The target is a carboxymuconolactone decarboxylase-like domain-containing protein from leotiomyceta.

Target sequence: MADTGADSRAFQDGEKVRRAVLGDGYVDKALQKGQSEYTRPLQKFITEYAWGTVWTRPELERKQRSIINLAFLIALKSWPELRLHTKGAIRNGLSIVEIREVVLQSMVYCGVPAGVEAMKQTEAAINEMIAEGECRPME

Starting minibinder: DVDGEFLAEVDVDGKIVQVYKSKDDYTDDEVFIVKLADSDKYNKGYLFDDDDKSRAVGYALDEDGNIYVATVERDDDNYTITIRKV

Predicted complex (target, then binder):
Amino acid sequence: MADTGADSRAFQDGEKVRRAVLGDGYVDKALQKGQSEYTRPLQKFITEYAWGTVWTRPELERKQRSIINLAFLIALKSWPELRLHTKGAIRNGLSIVEIREVVLQSMVYCGVPAGVEAMKQTEAAINEMIAEGECRPME
Amino acid sequence: DVDGEFLAEVDVDGKIVQVYKSKDDYTDDEVFIVKLADSDKYNKGYLFDDDDKSRAVGYALDEDGNIYVATVERDDDNYTITIRKV
């Protein structure tokens, strides 16, 4: 069985969710410009597998999935992904205060140094979203 | 009073938006403080690489809910500071 990419139901569903969470600008770059033949299968895999089969599942809402994912990224110290998913969390309905709560909790279970860096990384992403008009500051 | 070096201020629709350069309390990283002149509240922007420049974004919020955004770009030894109302 050959997968033509654009025809896959998982890919179609995954791309829709990925765009809703990470934004069209990011996804356009990931799927279109700058792709080499070497990296093309990676983007297809991410879109189908992560976004099309996990993020589409109804048993947890997207907001809840974002909360969990932020915690994982802090624990792994995956800072570029934390910034990306902080923006995604806002699009999924997390407030700035709720994002701060995730970081504060991580200081207890992932260590204060990781939480200090996570605070910096999430604030930077939040500031960019405020600058782009995608969310409002606290209060 | 801000613990940092004053860099710039701009009058935007009657509000004075100020930008200072400072250091983060814990990491000693360079940070930019953005505030309204008539407020003690402030926001911190941290530099991140963006192609061949370092860029920081911060904001100030007035009592009516208006947002003023400051973007600080560093190119070698020069800072370019852009302040705008959103």

All structures and binding changes here are computed predictions, not laboratory measurements.

## Mutant 1

Problem: The binder's Asp1, in a loop, and Val31, on strand 3, make no lasting target contact. What do p.Asp1Ser and p.Val31Ile do?

Solution: The mutant is more likely to bind, by the model, and becomes the baseline, which is replaced only by an improvement. Neither new residue engages the target, but binder Tyr46 now packs against and hydrogen-bonds to target Glu123. The effect may be indirect.

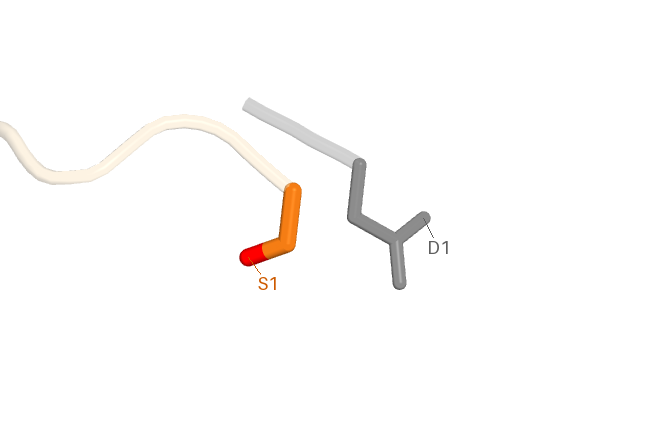
The p.Asp1Ser site has no target residue close enough to draw; close-ups show old side chains in gray, new ones in orange and target residues in blue. Dashes in these pictures mark polar contacts in a single prediction; the text counts only contacts that most of the models share.

## Mutant 2

Problem: Binder Gly45 on strand 4 grazes target Asn127, and loop residue Asp51 forms a salt bridge with target Arg83. How do p.Gly45Leu and p.Asp51Gln fare?

Solution: They are expected to hurt badly. Gln51 rests against Arg83 without the charge pairing, Leu45 finds no partner, and binder Asn43 loses its hydrogen bonds to target Glu123 and Asn127. Leucine's bulk may displace the strand.

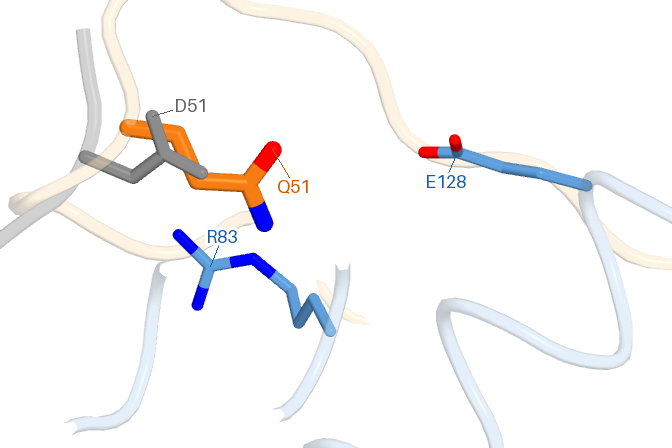
p.Asp51Gln with target Arg83 and Glu128.

## Mutant 3

Problem: Binder Tyr46 on strand 4 contacts target Lys120 and Glu123, while loop residue Phe48 lies against target Lys120, Gln121 and Ala124. What follows from p.Tyr46Phe and p.Phe48Lys?

Solution: Predicted binding becomes far less likely. Phe46 keeps Lys120 but lacks the hydroxyl that bonded to Glu123, and Lys48 holds no contact. A positive charge probably fits poorly near target Lys120 and Arg83.

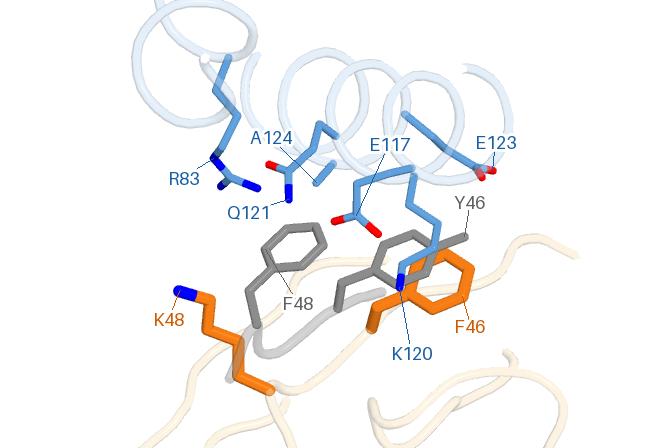
p.Tyr46Phe and p.Phe48Lys with target Lys120, Gln121, Glu123 and Ala124.

## Mutant 4

Problem: Binder loop residue Asp29 sits near the like charge of target Glu117, and Leu61 on strand 5 packs against target Pro137. Do p.Asp29Asn and p.Leu61Ile help or hurt?

Solution: The pair is expected to hurt. Asn29 removes the repulsion and hydrogen-bonds to target Lys120, while Ile61 retains Pro137. These contacts do not explain the decline.

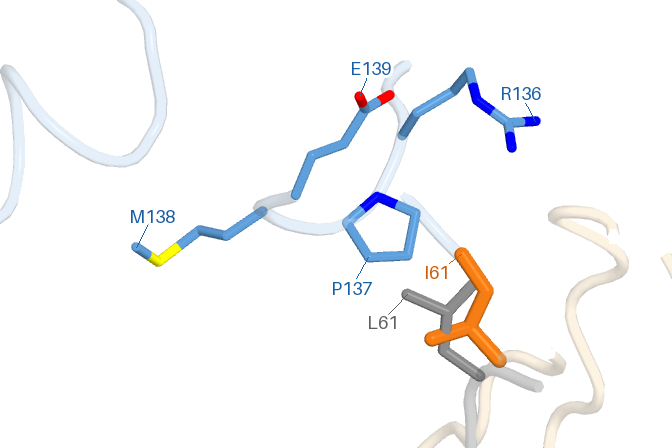
p.Leu61Ile with target Arg136, Pro137, Met138 and Glu139.

## Mutant 5

Problem: Binder Tyr46 hydrogen-bonds to target Glu123, and Ile67 on strand 6 covers target Ile130 and Pro137. What about p.Tyr46Phe with p.Ile67Glu?

Solution: By the model, this mutant is much less likely to bind. It has no reliable placement, so contacts cannot be read. A charge on a hydrophobic patch is a plausible cause, as is the missing hydroxyl.

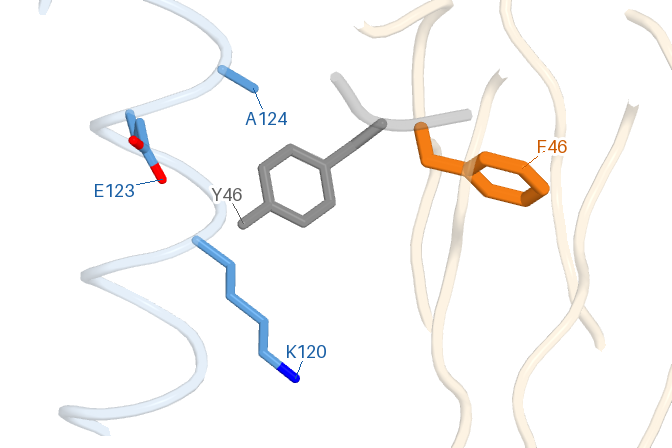
p.Tyr46Phe with target Lys120, Glu123 and Ala124.

## Mutant 6

Problem: Binder Asn43 on strand 4 hydrogen-bonds to target Glu123 and Asn127, and Val69 on strand 6 meets target Ala131. What happens with p.Asn43Leu and p.Val69Leu?

Solution: Severe harm is expected, and the binder's position becomes uncertain. Leu43 cannot make side-chain hydrogen bonds, and Leu69 may crowd the target helix.

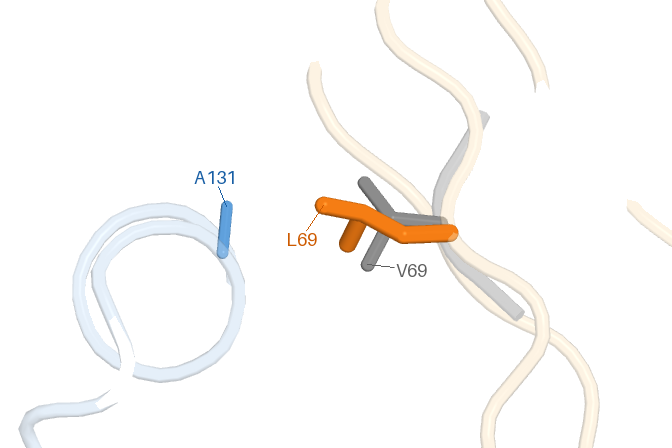
p.Val69Leu with target Ala131.

## Mutant 7

Problem: Binder Phe48 contacts target Lys120, Gln121 and Ala124, while Ile67 spans target Ile130 and Pro137. How do p.Phe48Trp and p.Ile67Val compare?

Solution: The model finds binding far less likely. Trp48 lies against target Arg83 and Gln121, Val67 reaches only Pro137, and binder Asn43 loses its hydrogen bonds. A larger ring and a shorter side chain may together unseat the binder.

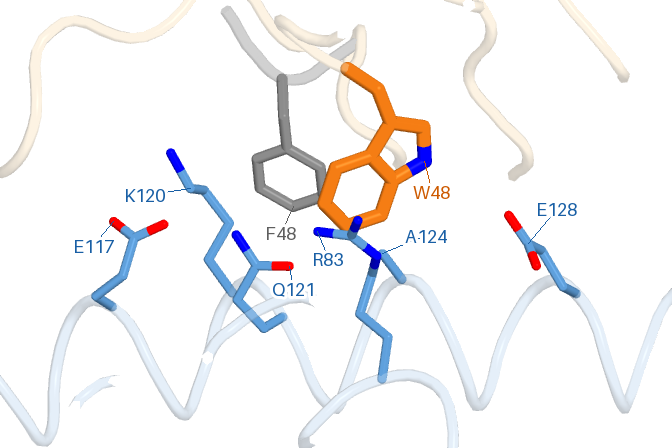
p.Phe48Trp with target Arg83, Lys120, Gln121 and Ala124.

## Mutant 8

Problem: Binder loop residue Lys53 has no stable contact, whereas Tyr59 on strand 5 packs against target Asn127, Ile130 and Pro137. What do p.Lys53Asn and p.Tyr59Glu bring?

Solution: They are expected to hurt greatly, and no dependable complex emerges. The likelier cause is Glu59, which offers a charge to a largely nonpolar surface.

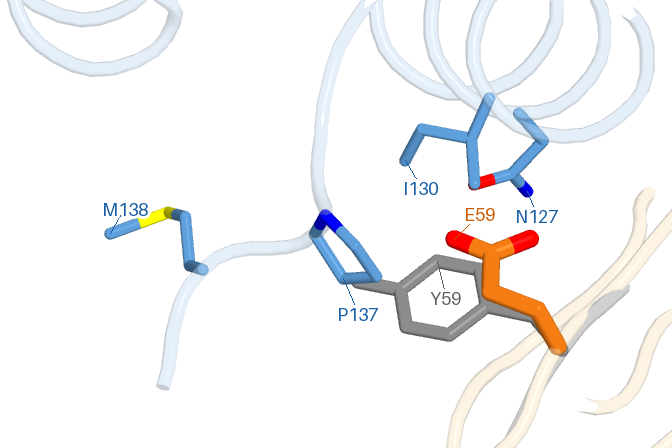
p.Tyr59Glu with target Asn127, Ile130 and Pro137.

## Mutant 9

Problem: Binder loop residue Thr27 brushes target Lys120, and Tyr59 covers target Asn127, Ile130 and Pro137. What is the effect of p.Thr27Ala and p.Tyr59Ile?

Solution: Little difference is expected, so the baseline stays. Ala27 still brushes Lys120, Ile59 keeps tyrosine's partners, and binder Leu61 adds target Glu139. Position 59 seems to need hydrophobic bulk more than a ring.

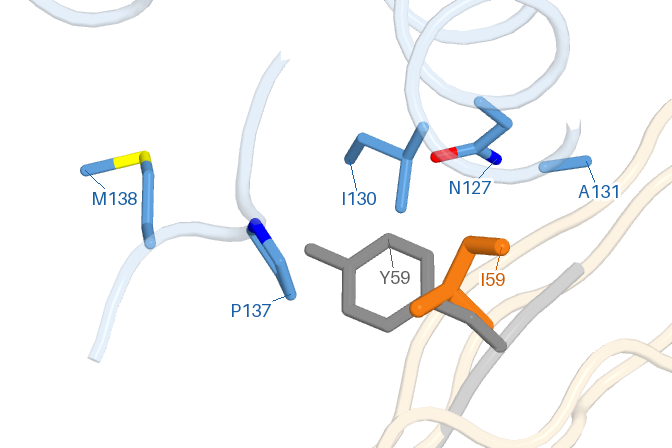
p.Tyr59Ile with target Asn127, Ile130 and Pro137.

## Mutant 10

Problem: Binder loop residue Asp50 skims target Trp79, and Leu61 rests on target Pro137. Where do p.Asp50Glu and p.Leu61Val lead?

Solution: The mutant is about as likely to bind, by the model, and is not kept. Glu50 has no lasting partner, and Val61 still meets Pro137, suggesting that a smaller side chain suffices there.

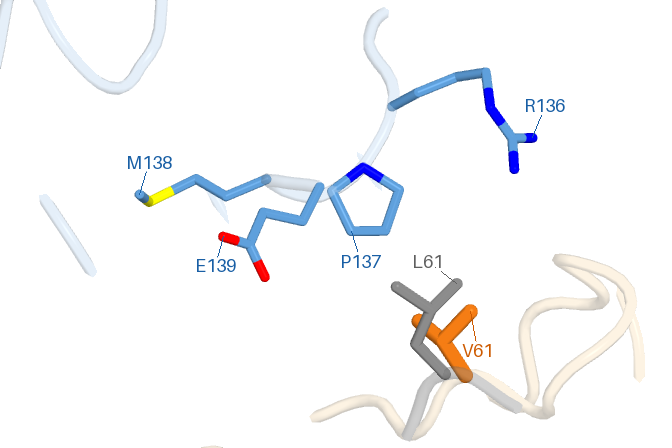
p.Leu61Val with target Arg136 and Pro137.

## Mutant 11

Problem: Binder Phe48 lies against target Lys120, Gln121 and Ala124, while Ala60 on strand 5 makes no steady contact. How do p.Phe48Leu and p.Ala60Leu fare?

Solution: The combination is expected to hurt heavily. Leu48 keeps only Lys120, and Leu60 gains nothing. Binder Asn43 loses its hydrogen bonds and Ile67 leaves target Ile130. Added bulk at position 60 may distort the binder.

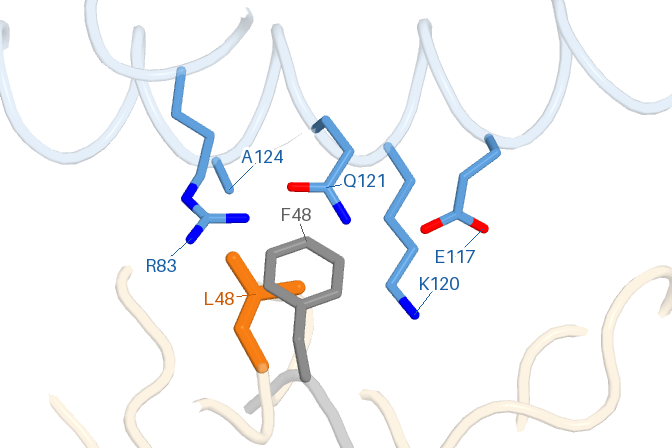
p.Phe48Leu with target Lys120, Gln121 and Ala124.

## Mutant 12

Problem: On binder strand 5, Gly58 lightly touches target Asn127 and Leu61 contacts target Pro137. What comes of p.Gly58Leu and p.Leu61Tyr?

Solution: Binding is much less likely, by the model. Tyr61 keeps Pro137 and hydrogen-bonds to the backbone of target Met138, and salt bridges appear elsewhere. However, binder Asn43 loses its hydrogen bonds, and Lys44 its backbone bond to target Asn127. Leu58 still only grazes Asn127 and may push strand 4 away.

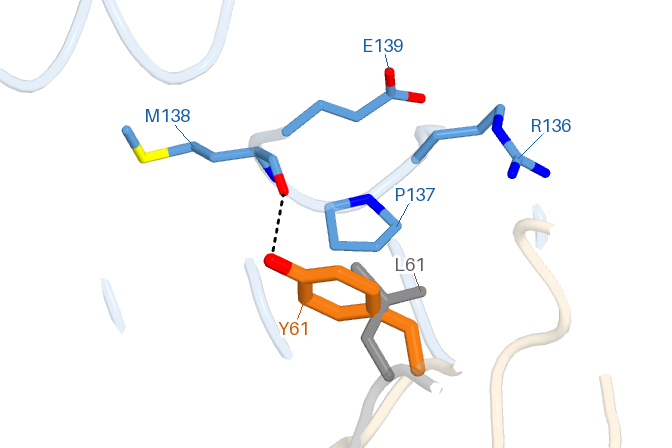
p.Leu61Tyr with target Pro137 and Met138.

## Mutant 13

Problem: Binder Thr27 brushes target Lys120, which Phe48 contacts along with target Gln121 and Ala124. What about p.Thr27Asp with p.Phe48Leu?

Solution: They are expected neither to help nor to hurt much, and the baseline stands. Asp27 forms a salt bridge with Lys120, perhaps offsetting the merely glancing contacts of Leu48. So p.Phe48Leu alone need not explain mutant 11.

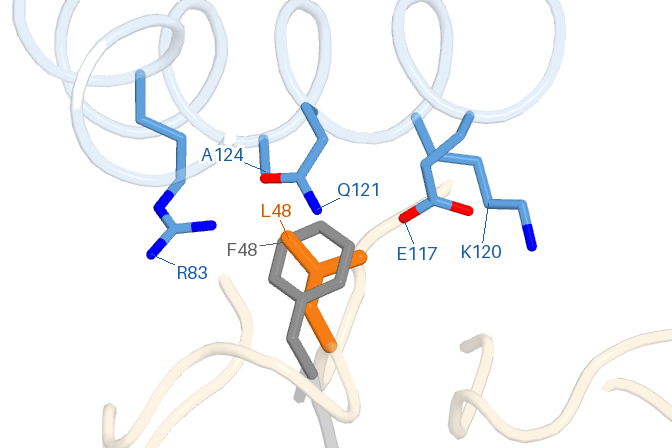
p.Phe48Leu with target Arg83, Lys120, Gln121 and Ala124.

## Mutant 14

Problem: Binder Asn43 bonds to target Glu123 and Asn127, and Ile67 covers target Ile130 and Pro137. What do p.Asn43Gln and p.Ile67Gln do?

Solution: The mutant is far less likely to bind, by the model, and cannot be placed with confidence. Gln43 may be too long for asparagine's hydrogen bonds, and Gln67 too polar for its patch.

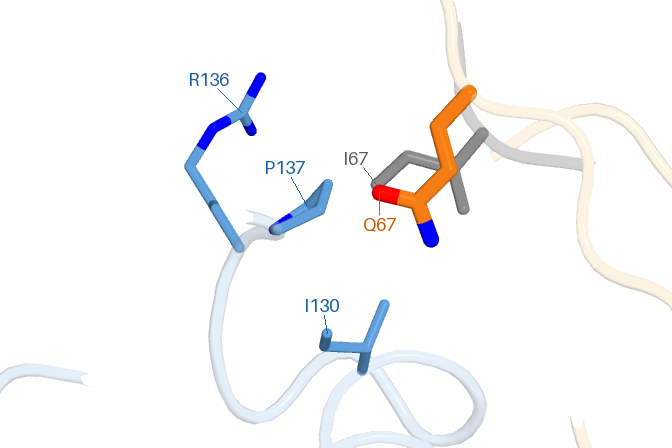
p.Ile67Gln with target Ile130, Arg136 and Pro137.

## Mutant 15

Problem: Binder Lys44 on strand 4 makes a backbone hydrogen bond to target Asn127, and Phe48 contacts target Lys120, Gln121 and Ala124. How do p.Lys44Tyr and p.Phe48Tyr compare?

Solution: They are expected to hurt. Tyr44 preserves the backbone bond. Tyr48 keeps Ala124 but trades its other partners for target Arg83 and a hydrogen bond to target Glu128. The hydroxyl may draw the ring out of place.

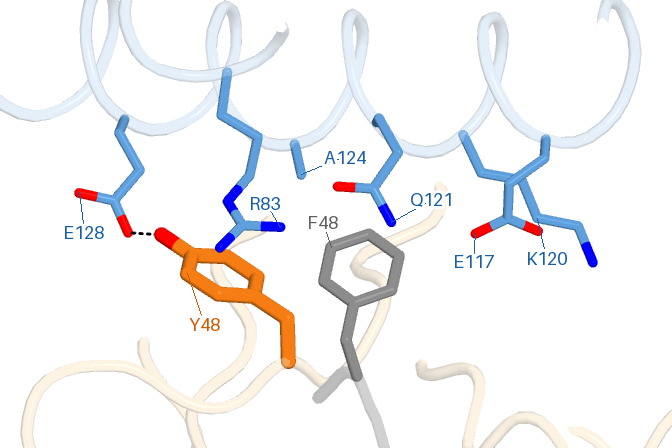
p.Phe48Tyr with target Arg83, Ala124 and Glu128.

## Mutant 16

Problem: Binder Asn43 hydrogen-bonds to target Glu123 and Asn127, and Arg84 on strand 7 to the backbone of target Ala131. What follows from p.Asn43Pro and p.Arg84Met?

Solution: The predicted chance of binding falls sharply. Neither replacement holds a contact, and binder Tyr46 loses its bond to Glu123. Both new side chains lack hydrogen-bond donors, and proline may also disturb the strand.

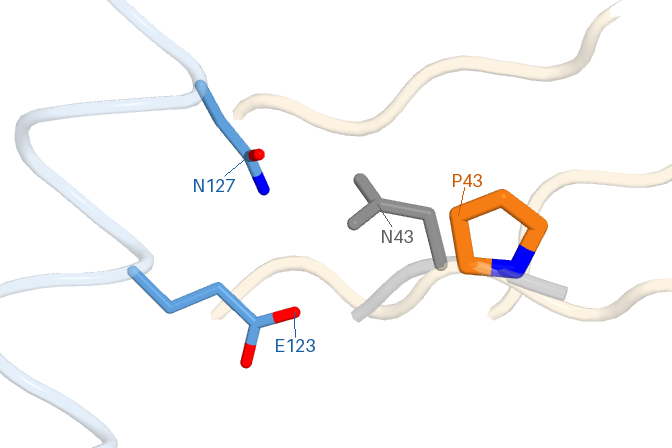
p.Asn43Pro with target Glu123 and Asn127.

## Mutant 17

Problem: Binder Leu61 packs against target Pro137, and the terminal Val86 has no steady contact. What happens with p.Leu61Glu and p.Val86Ile?

Solution: The pair is expected to help and joins the baseline. Glu61 forms a salt bridge with Arg136 in the target's loop, and the larger Ile86 reaches target Ala131. Either the charge pairing or the added packing could account for the gain.

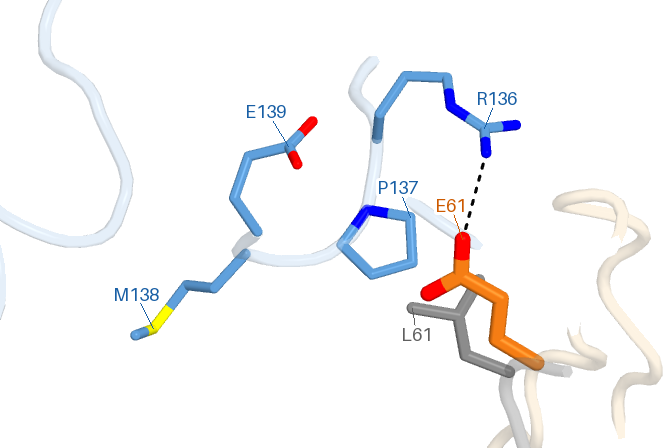
p.Leu61Glu with target Arg136 and Pro137.

## Mutant 18

Problem: Neither binder Asp50 nor Thr82 on strand 7 steadily contacts the target in this baseline. Do p.Asp50Glu and p.Thr82Lys help or hurt?

Solution: By the model, binding is less likely. Glu50 pairs with target Arg83 but approaches the like charge of target Glu128, and binder Ile67 loses target Ile130. Lys82 makes no contact. Since mutant 10 tolerated p.Asp50Glu, Lys82 or the changed baseline may be responsible.

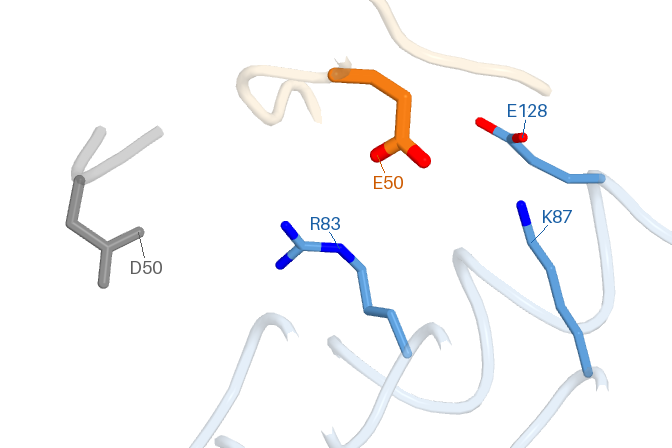
p.Asp50Glu with target Arg83, Lys87 and Glu128, the old binder laid onto the new pose.

## Mutant 19

Problem: Binder Asp51 pairs with target Arg83. Val57 on strand 5 packs against target Asn127 and Glu128, and its backbone hydrogen-bonds to Asn127. How do p.Asp51Glu and p.Val57Ile fare?

Solution: They are expected to hurt severely. Glu51 loses the salt bridge, and Ile57 keeps Asn127 but loses Glu128. Each adds just one carbon, which suggests a close fit at one or both sites.

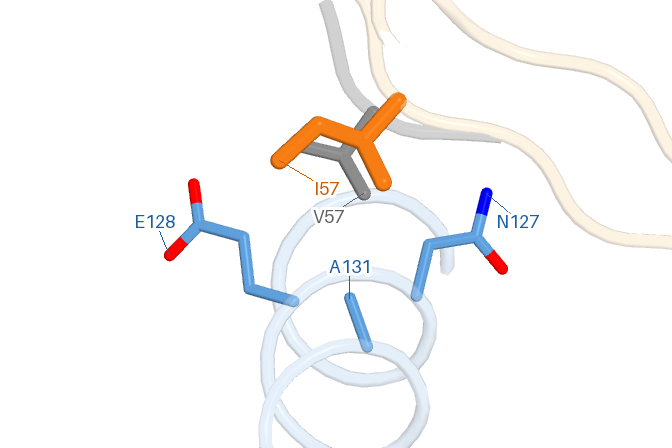
p.Val57Ile with target Asn127, Glu128 and Ala131.

## What the predictions favor

The best design is mutant 17, carrying p.Asp1Ser, p.Val31Ile, p.Leu61Glu and p.Val86Ile. By the model, it is far more likely to bind than the starting design, and its interface is confidently predicted.

Final sequence: SVDGEFLAEVDVDGKIVQVYKSKDDYTDDEIFIVKLADSDKYNKGYLFDDDDKSRAVGYAEDEDGNIYVATVERDDDNYTITIRKI

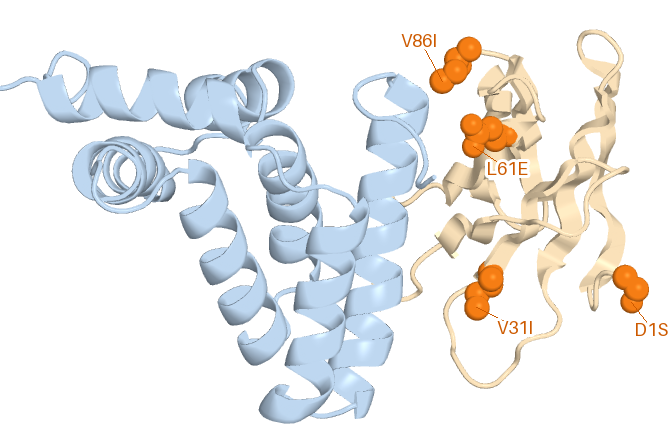
The final complex, with the target in pale blue, the binder in pale orange and side chains that differ from the start as orange spheres.

Mutations came in pairs, so preferences at single positions are inferences. The predictions favor a binder that holds target Asn127 through the Asn43 side chain and the backbones of residues 44 and 57. Further along that helix, binder Tyr46 supplies a hydroxyl for target Glu123, and Phe48 covers target Lys120, Gln121 and Ala124.

Target Ile130 and Pro137 suit hydrophobic partners: tyrosine or isoleucine at binder position 59, and isoleucine at 67. Target Ala131 takes packing from binder Val69 and Ile86, and a backbone hydrogen bond from Arg84. Binder acids complement the surrounding positive charges, with Asp29 meeting target Lys120, Asp51 meeting Arg83 and Glu61 meeting Arg136.

The predictions argue against charged or strongly polar residues at binder positions 59 and 67, added bulk at Gly45, Gly58 and Ala60, and replacing Asn43 or Asp51. New peripheral contacts do not appear to repay a loosened hold on target Asn127.